# Designing a minibinder against a putative ATP-dependent zinc protease domain

An arginine in a surface loop marked one edge of the target site on this putative ATP-dependent zinc protease domain-containing protein. Beside it lay a short helix and a hydrophobic patch, with more basic residues on the strands beyond. All structures and binding effects described here were predicted by computation, not measured.

Target sequence: MNKKEIVGLVEKIKIIGQKEIETYALFDSGARSTSVDTRLAAKARLGPIIKTTRIKNPSLKSETRRPVVKAKIQILNRTFDTEVNIQDRSHMSFPVIVGRNILRGNFIIDPYKNHKLYKKMKK

Starting binder sequence: NFSEEEIKLSYIVFSVLHELLDEGKLSERDRKAAEKLIELMKTTLPEGIDLKKAMKKFGFSEELREEVKRRAKAKQ

Structure prediction before any mutation:
Amino acid sequence: MNKKEIVGLVEKIKIIGQKEIETYALFDSGARSTSVDTRLAAKARLGPIIKTTRIKNPSLKSETRRPVVKAKIQILNRTFDTEVNIQDRSHMSFPVIVGRNILRGNFIIDPYKNHKLYKKMKK
Amino acid sequence: NFSEEEIKLSYIVFSVLHELLDEGKLSERDRKAAEKLIELMKTTLPEGIDLKKAMKKFGFSEELREEVKRRAKAKQ
């Protein structure tokens, strides 16, 4: 792809493991990597697991680890073979965060696109 | 055959085992057992694995099995 495509703060995406799951993702230029809610990862049967990534938590004085799995993510009409970390996001407004690993070189975020849906989901 | 809940638990246990290894407090026997389960999980997911049977097969101590259960519950 020679051109960057435009996404909003939120878009409908597909997560593709052994099964396909449609969901919504927050497109977050402040996130280095892409995260998927644990329940969605299980529904899509993402894998294999290839490693963990370390996450520092200032409140706990220790590091935790999130599993990292291979996944295919479809955004608009493009499919990305990538890695995602798995995180409990059940208490958050968005079950998936698409980070800079996918955004860089591929997408520009237009905050006005889908802004009504974003505000509705943000709660 | 493995449910979404069992697959979810497998993701969680994978991380718990690594955290326990990072802490460096496992016996040599439990460390080796944990490492064996980690390697198996890399090849059996997303199809799934019977975690209780695997822990028994690799000889997890009772203390390790209970700690894995406790940490996995806390992460749910």

The 76-residue binder met the site mainly through its first helix and the loop following its second. Each mutant was built on, and compared with, the best design so far, called the parent sequence.

## 1. F14K

Binder Phe14, in the first helix, rested against target Ile49, Lys51 and Thr52. The predicted interaction suffered greatly, and the replacement was dropped. No reliable binding arrangement emerged. A positive charge was probably unwelcome between a hydrophobic isoleucine and another lysine.

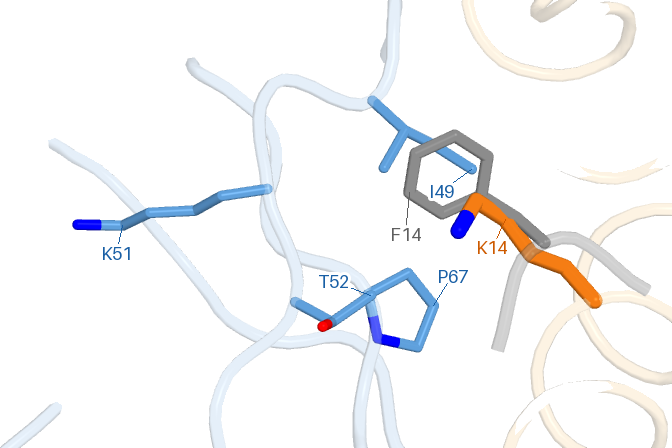
F14K near target Ile49, Lys51 and Thr52, with the old side chain gray, the new one orange and target residues blue. These views use one predicted model apiece and draw its polar contacts as dashes; the text counts only contacts that most of the models share.

## 2. D22K

Binder Asp22, further along that helix, formed salt bridges with target Arg54 and Arg65. The mutant was predicted to bind less strongly than the parent sequence and was discarded. Lys22 sat close to Arg65, so attraction had likely become repulsion.

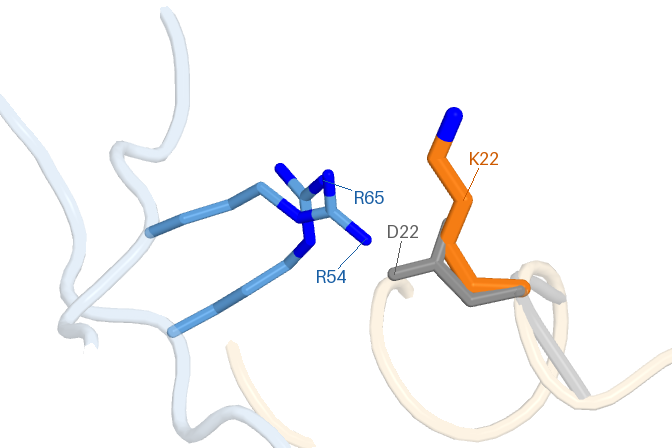
D22K beside target Arg54 and Arg65.

## 3. Y11H/E19P/P46G

Binder Tyr11 hydrogen-bonded to the backbone of target Ala41 and Leu46 and nestled against Ala41, Ala42, Ile49 and Ile86. Binder Glu19 touched target Thr64 and Arg65, bonding to the arginine's backbone, while binder Pro46 covered target Gln18 and Arg45 through Gly47.

With these replacements, expected affinity fell sharply, and none was kept. The binder could not be placed with confidence. Proline may have distorted the helix, or glycine loosened the loop.

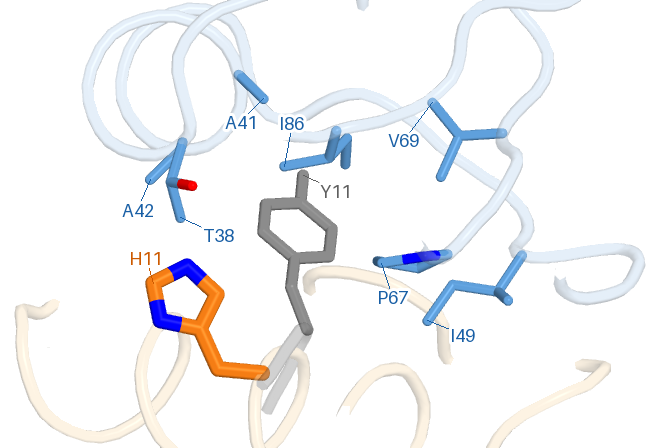
Y11H, laid onto the earlier design's pose, near target Ala41, Ala42, Ile49 and Ile86.

## 4. P46L

This mutant changed only binder Pro46, which lay over the target's Arg45 loop and Gln18. It produced much weaker predicted binding and was set aside. No dependable complex was obtained. Leucine is hydrophobic but lacks proline's backbone restraint, which may have shaped the binder loop.

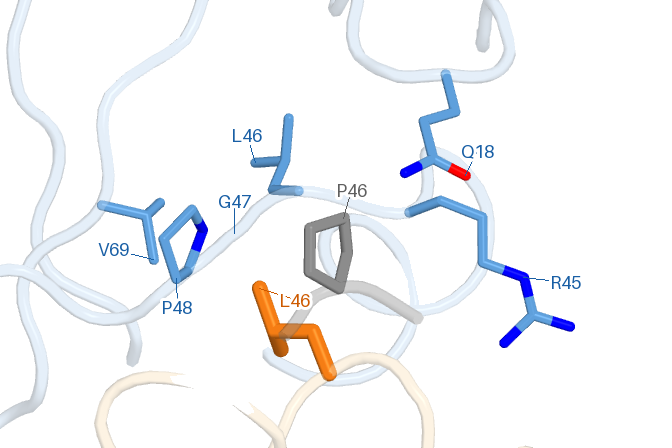
P46L beside target Gln18, Arg45, Leu46 and Gly47.

## 5. F2L/E4K/F14R

Binder Phe2 made a backbone hydrogen bond to target Arg45, Glu4 leaned on target Ala42 and Lys43, and Phe14 on target Ile49, Lys51 and Thr52. The modelled interaction suffered badly, so the parent sequence stayed. The mutant's placement was uncertain. Arg14 may have repeated the charge problem of Lys14, although it was not tested alone.

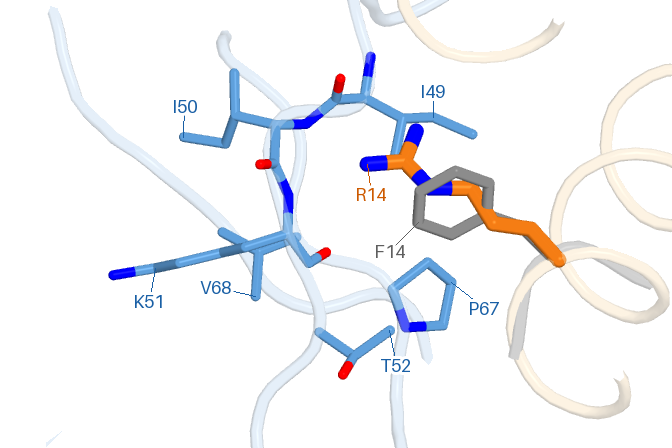
F14R, laid onto the earlier design's pose, near target Ile49, Lys51 and Thr52.

## 6. L45H

Binder Leu45, in the loop after the second helix, touched only target Ile49. The mutant was predicted to bind more strongly and became the parent sequence.

His45 lay against target Gln18, Arg45, Leu46 and Gly47 and hydrogen-bonded to the Arg45 backbone, taking over much of the surface that binder Pro46 had covered. Binder Ile7 also reached target Arg45, and binder Glu47 formed a salt bridge with it. A flat, polar ring probably suited this exposed backbone better than leucine, whose side chain cannot hydrogen-bond.

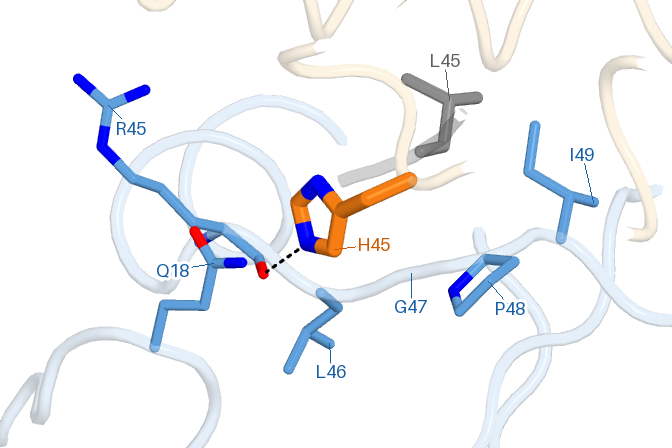
L45H among target Gln18, Arg45, Leu46, Gly47 and Ile49.

## 7. I7L/E19P/H45R

Binder Ile7 contacted target Ala42 and Arg45, Glu19 bonded to the backbone of target Arg65, and His45 occupied the target's Arg45 loop. Affinity was expected to drop steeply with these replacements, and they were abandoned. No convincing pose was found. Proline in the helix was again a suspect, as was placing a binder arginine beside the target's own.

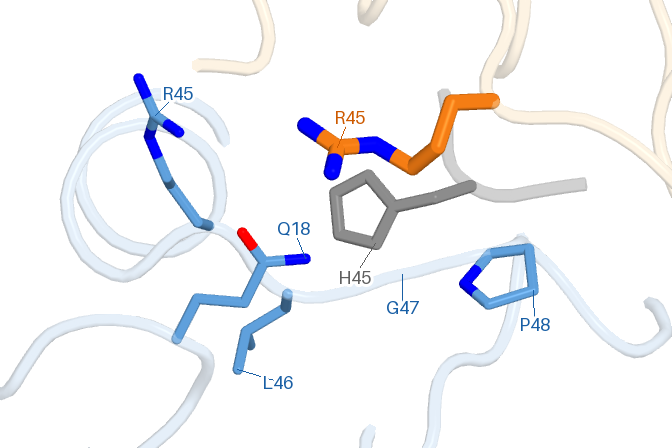
H45R beside target Gln18, Arg45, Leu46 and Gly47.

## 8. N1Q/F2R/K8E

Binder Asn1 had no lasting contact, Phe2 now only grazed target Arg45, and Lys8 touched target Thr38. The combination produced tighter predicted binding and was adopted as the parent sequence.

Gln1 remained free, Arg2 made a backbone hydrogen bond to target Arg45, and Glu8 lay across target Thr38, Arg39 and Ala42. Binder Glu4 gained a salt bridge with target Lys43. An acid plausibly suited this basic target helix, but the individual contributions were not separated.

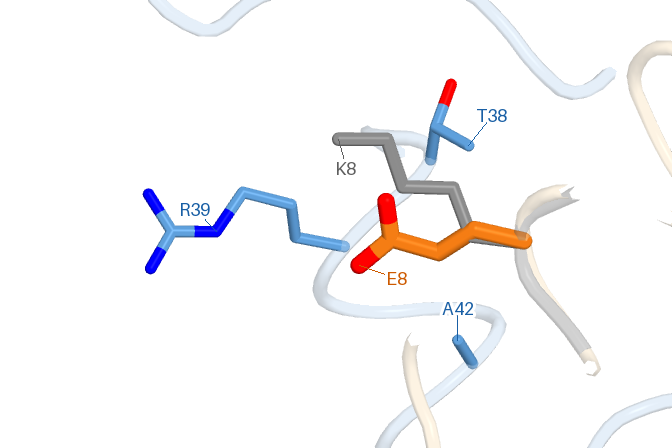
K8E facing target Thr38, Arg39 and Ala42.

## 9. S3A/Y11V/E19Q

Binder Ser3 brushed target Arg45, Tyr11 filled the hydrophobic patch around target Ile49 and Ile86, and Glu19 contacted target Arg65. The predicted interaction suffered severely, and the mutant was rejected. It had no well-defined position on the target. Valine was probably too short to reach the backbone groups that tyrosine had bonded to, though the other replacements may have contributed.

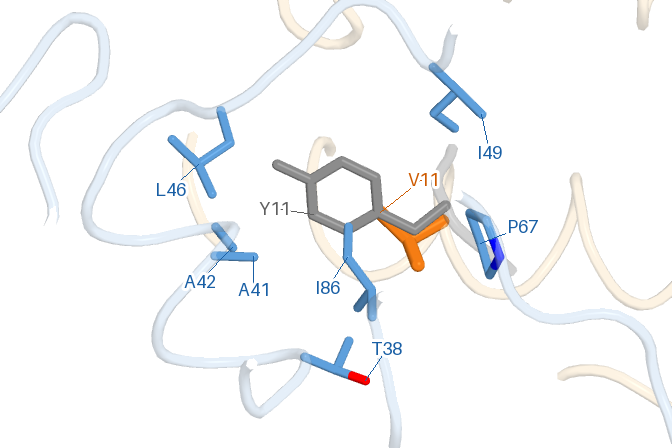
Y11V near target Ala41, Leu46, Ile49 and Ile86.

## 10. E4T/K42F/T44P

Binder Glu4 paired with target Lys43, Lys42 in the second helix touched target Ile50, and Thr44 skimmed target Pro48. The mutant was predicted to bind far less strongly than the parent sequence, which was retained.

Thr4 stayed against target Ala42 and Lys43 without the salt bridge, Phe42 spread over target Ile49 through Lys51, and Pro44 hardly met the target. Binder Glu19 lost its bond to the target Arg65 backbone, while binder Glu8 gained a salt bridge with target Arg39. These mixed changes did not explain so large a decline.

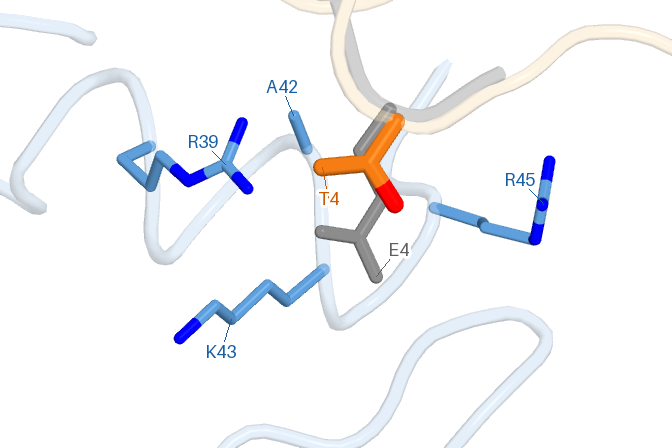
E4T near target Arg39, Ala42 and Lys43.

## 11. E4L/Y11L/E19Y

Binder Glu4 held the salt bridge to target Lys43, Tyr11 bonded to the backbone of target Ala41 and Leu46, and Glu19 to that of target Arg65. Expected affinity decreased greatly, and the replacements were not kept.

Leu11 touched target Thr38, Ile49 and Ile86 but made neither hydrogen bond. Leu4 gave up the salt bridge, although binder Glu5 and Glu8 paired with target Arg39, and Tyr19 preserved the Arg65 bond. Hydrophobic contact alone may have been insufficient at position 11.

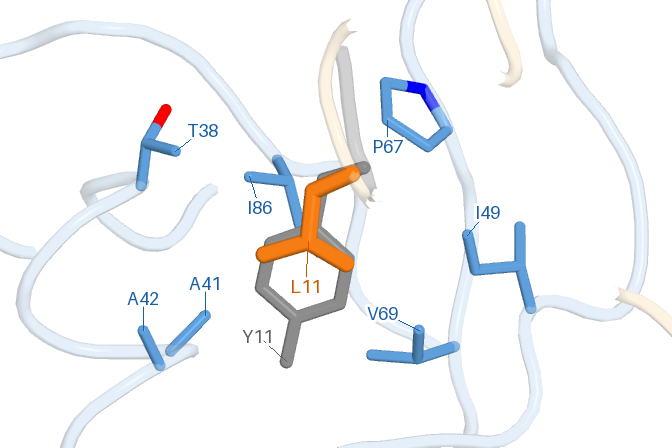
Y11L among target Thr38, Ala41, Ile49 and Ile86.

## 12. R2Y/E8Q/P46Y

Binder Arg2 bonded through its backbone to target Arg45, Glu8 rested on target Thr38, Arg39 and Ala42, and Pro46 lightly touched target Leu46 through Pro48. The result was much weaker predicted binding, so the parent sequence stood.

Tyr2 and Gln8 kept their predecessors' contacts, while Tyr46 only grazed target Gln18. Binder His45 lost touch with Gln18, and binder Glu4 lost its salt bridge. Removing proline may again have unsettled the loop, and neutralizing position 8 may have added to the cost.

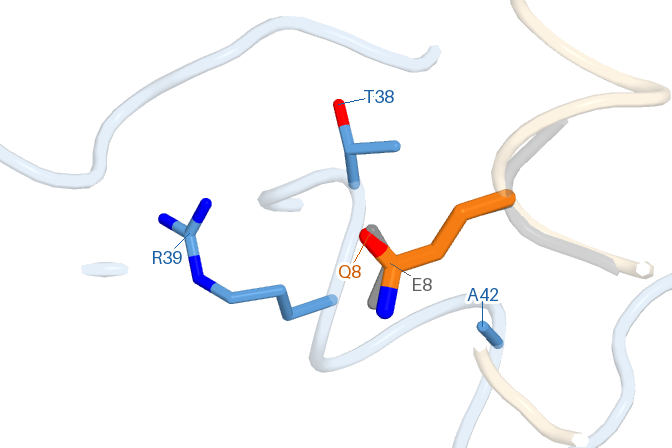
E8Q facing target Thr38, Arg39 and Ala42.

## 13. Y11Q/S15I/K42W

Binder Tyr11 sat in the hydrophobic patch, Ser15 hydrogen-bonded to the backbone of target Arg65, and Lys42 touched target Ile50. The computed interaction suffered heavily, and the mutant was discarded. No trustworthy complex resulted. Flexible glutamine may have substituted poorly for a ring, or branched Ile15 may have crowded the target strand.

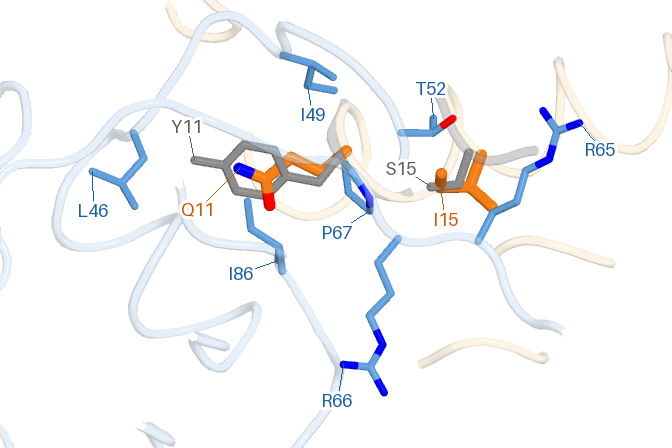
Y11Q and S15I near target Leu46, Ile49, Arg65, Pro67 and Ile86.

## 14. F14A/S15A/L21I

Binder Phe14 covered target Ile49, Lys51 and Thr52, Ser15 bonded to the target Arg65 backbone, and Leu21 made no persistent contact. The mutant was predicted to bind more strongly and became the parent sequence.

Ala14 still touched target Ile49, Ala15 touched target Arg65, and Ile21 stayed clear. Binder Met41 gained a backbone-to-backbone hydrogen bond with target Ile49, and binder Glu19 reached target Thr64. Smaller, helix-favoring side chains may have let the binder settle closer, though no replacement was isolated. The ring at 14 was dispensable here, suggesting that charge had been the earlier difficulty.

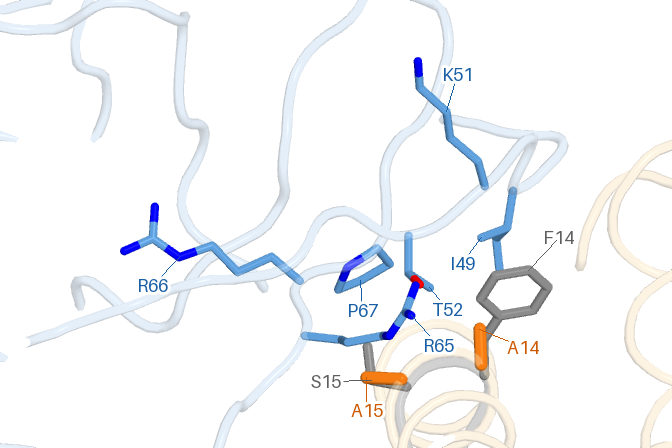
F14A and S15A near target Ile49, Lys51, Thr52 and Arg65.

## 15. E4L/Y11A/K42Y

Binder Glu4 paired with target Lys43, Tyr11 lay against target Ala41, Leu46, Ile49 and Ile86, and Lys42 met target Ile50. Affinity was expected to fall a long way, and nothing was carried forward. The binding arrangement was unresolved. Alanine would have left the patch largely unfilled and made no side-chain hydrogen bonds, a likely part of the loss.

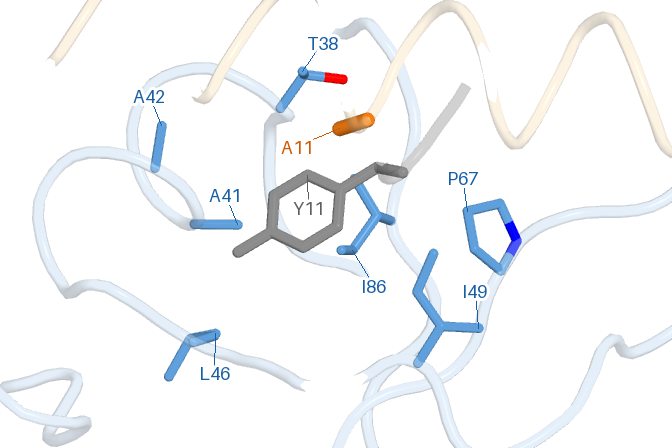
Y11A near target Ala41, Leu46, Ile49 and Ile86.

## 16. A15V/E19R/E47Q

Binder Ala15 touched target Arg65, Glu19 engaged target Thr64 and Arg65, and Glu47 formed a salt bridge with target Arg45. Together the replacements produced far weaker predicted binding and were dropped.

Val15 met target Pro67 and Ile86 instead, Arg19 only brushed Thr64, and Gln47 hydrogen-bonded to target Gln18 and Arg45. Binder Glu4 moved from target Ala42 and Lys43 to Arg45. The binder appeared to have shifted, perhaps through crowding at position 15 or repulsion between Arg19 and target Arg65.

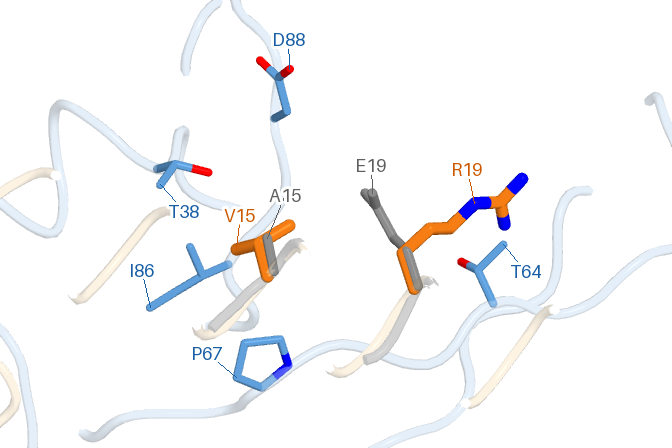
A15V and E19R, with the old binder laid onto the new pose, near target Thr64, Pro67 and Ile86.

## 17. K75Q

Binder Lys75, in the fourth helix, had no consistent target contact. The predicted interaction was essentially unaffected, and the parent sequence was kept. Gln75 made only glancing contact with target Asp88, so the position was probably too peripheral to matter.

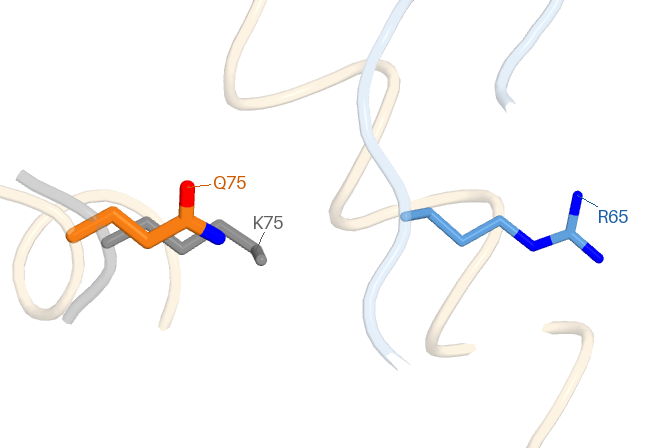
K75Q shown with target Arg65.

## 18. E4R/Y11H/M41Y

Binder Glu4 paired with target Lys43, Tyr11 occupied the hydrophobic patch, and Met41 bonded backbone to backbone with target Ile49. The mutant was predicted to bind about as strongly as the parent sequence and did not displace it.

His11 kept contact with target Ala41, Leu46, Ile49 and Ile86, plus the hydrogen bond to the Leu46 backbone. Arg4 lost the salt bridge, while Tyr41 retained its backbone bond and also leaned on Ile49. Binder Lys42 gained a backbone bond to Ile49 as well. Histidine seemed able to stand in for tyrosine, although these added contacts may have offset a cost.

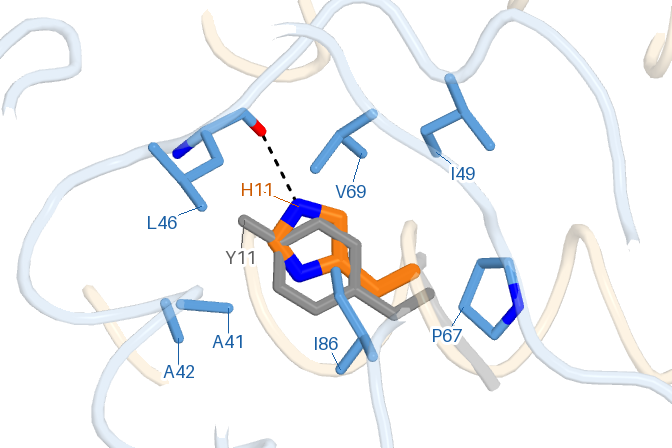
Y11H among target Ala41, Leu46, Ile49 and Ile86.

## The best design and what the target favored

The best design was mutant 14, carrying N1Q/F2R/K8E/F14A/S15A/L21I/L45H. It had a confidently modelled interface and was predicted to bind far better than the starting binder.

Final binder sequence: QRSEEEIELSYIVAAVLHELIDEGKLSERDRKAAEKLIELMKTTHPEGIDLKKAMKKFGFSEELREEVKRRAKAKQ

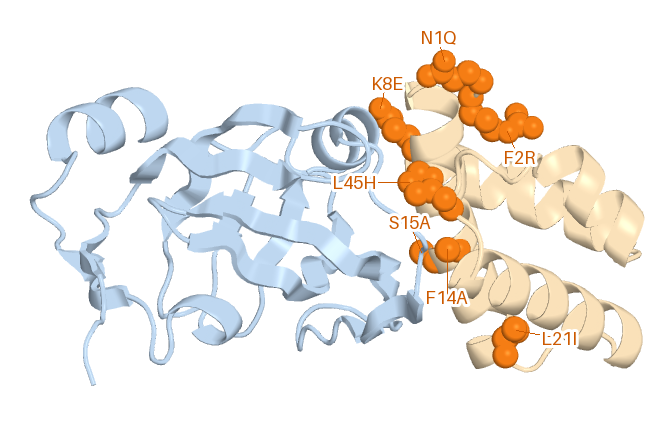
The final complex, with the target pale blue, the binder pale orange and side chains differing from the start as orange spheres.

The predictions favored a polar ring at binder position 11, able to cover target Ile49 and Ile86 while bonding to nearby backbone. Tyrosine did this, and histidine was tolerated in one combination. They also favored histidine at 45 against the target's Arg45 loop, with proline retained at 46. Small residues at 14 and 15 accompanied a backbone bond from binder Met41 to target Ile49.

Around that center, acids suited the basic rim. Binder Asp22 and Glu19 faced target Arg65, Glu8 lay by target Arg39, and Glu47 and Glu4 paired with target Arg45 and Lys43. Only Asp22 was tested alone, and Glu4 appeared replaceable.

Single replacements argued against positive charge at binder positions 14 and 22 and against exchanging Pro46 for leucine. Combined replacements suggested, less firmly, avoiding residues without a ring at 11, branched residues at 15, proline within the first helix, and arginine at 19 or 45.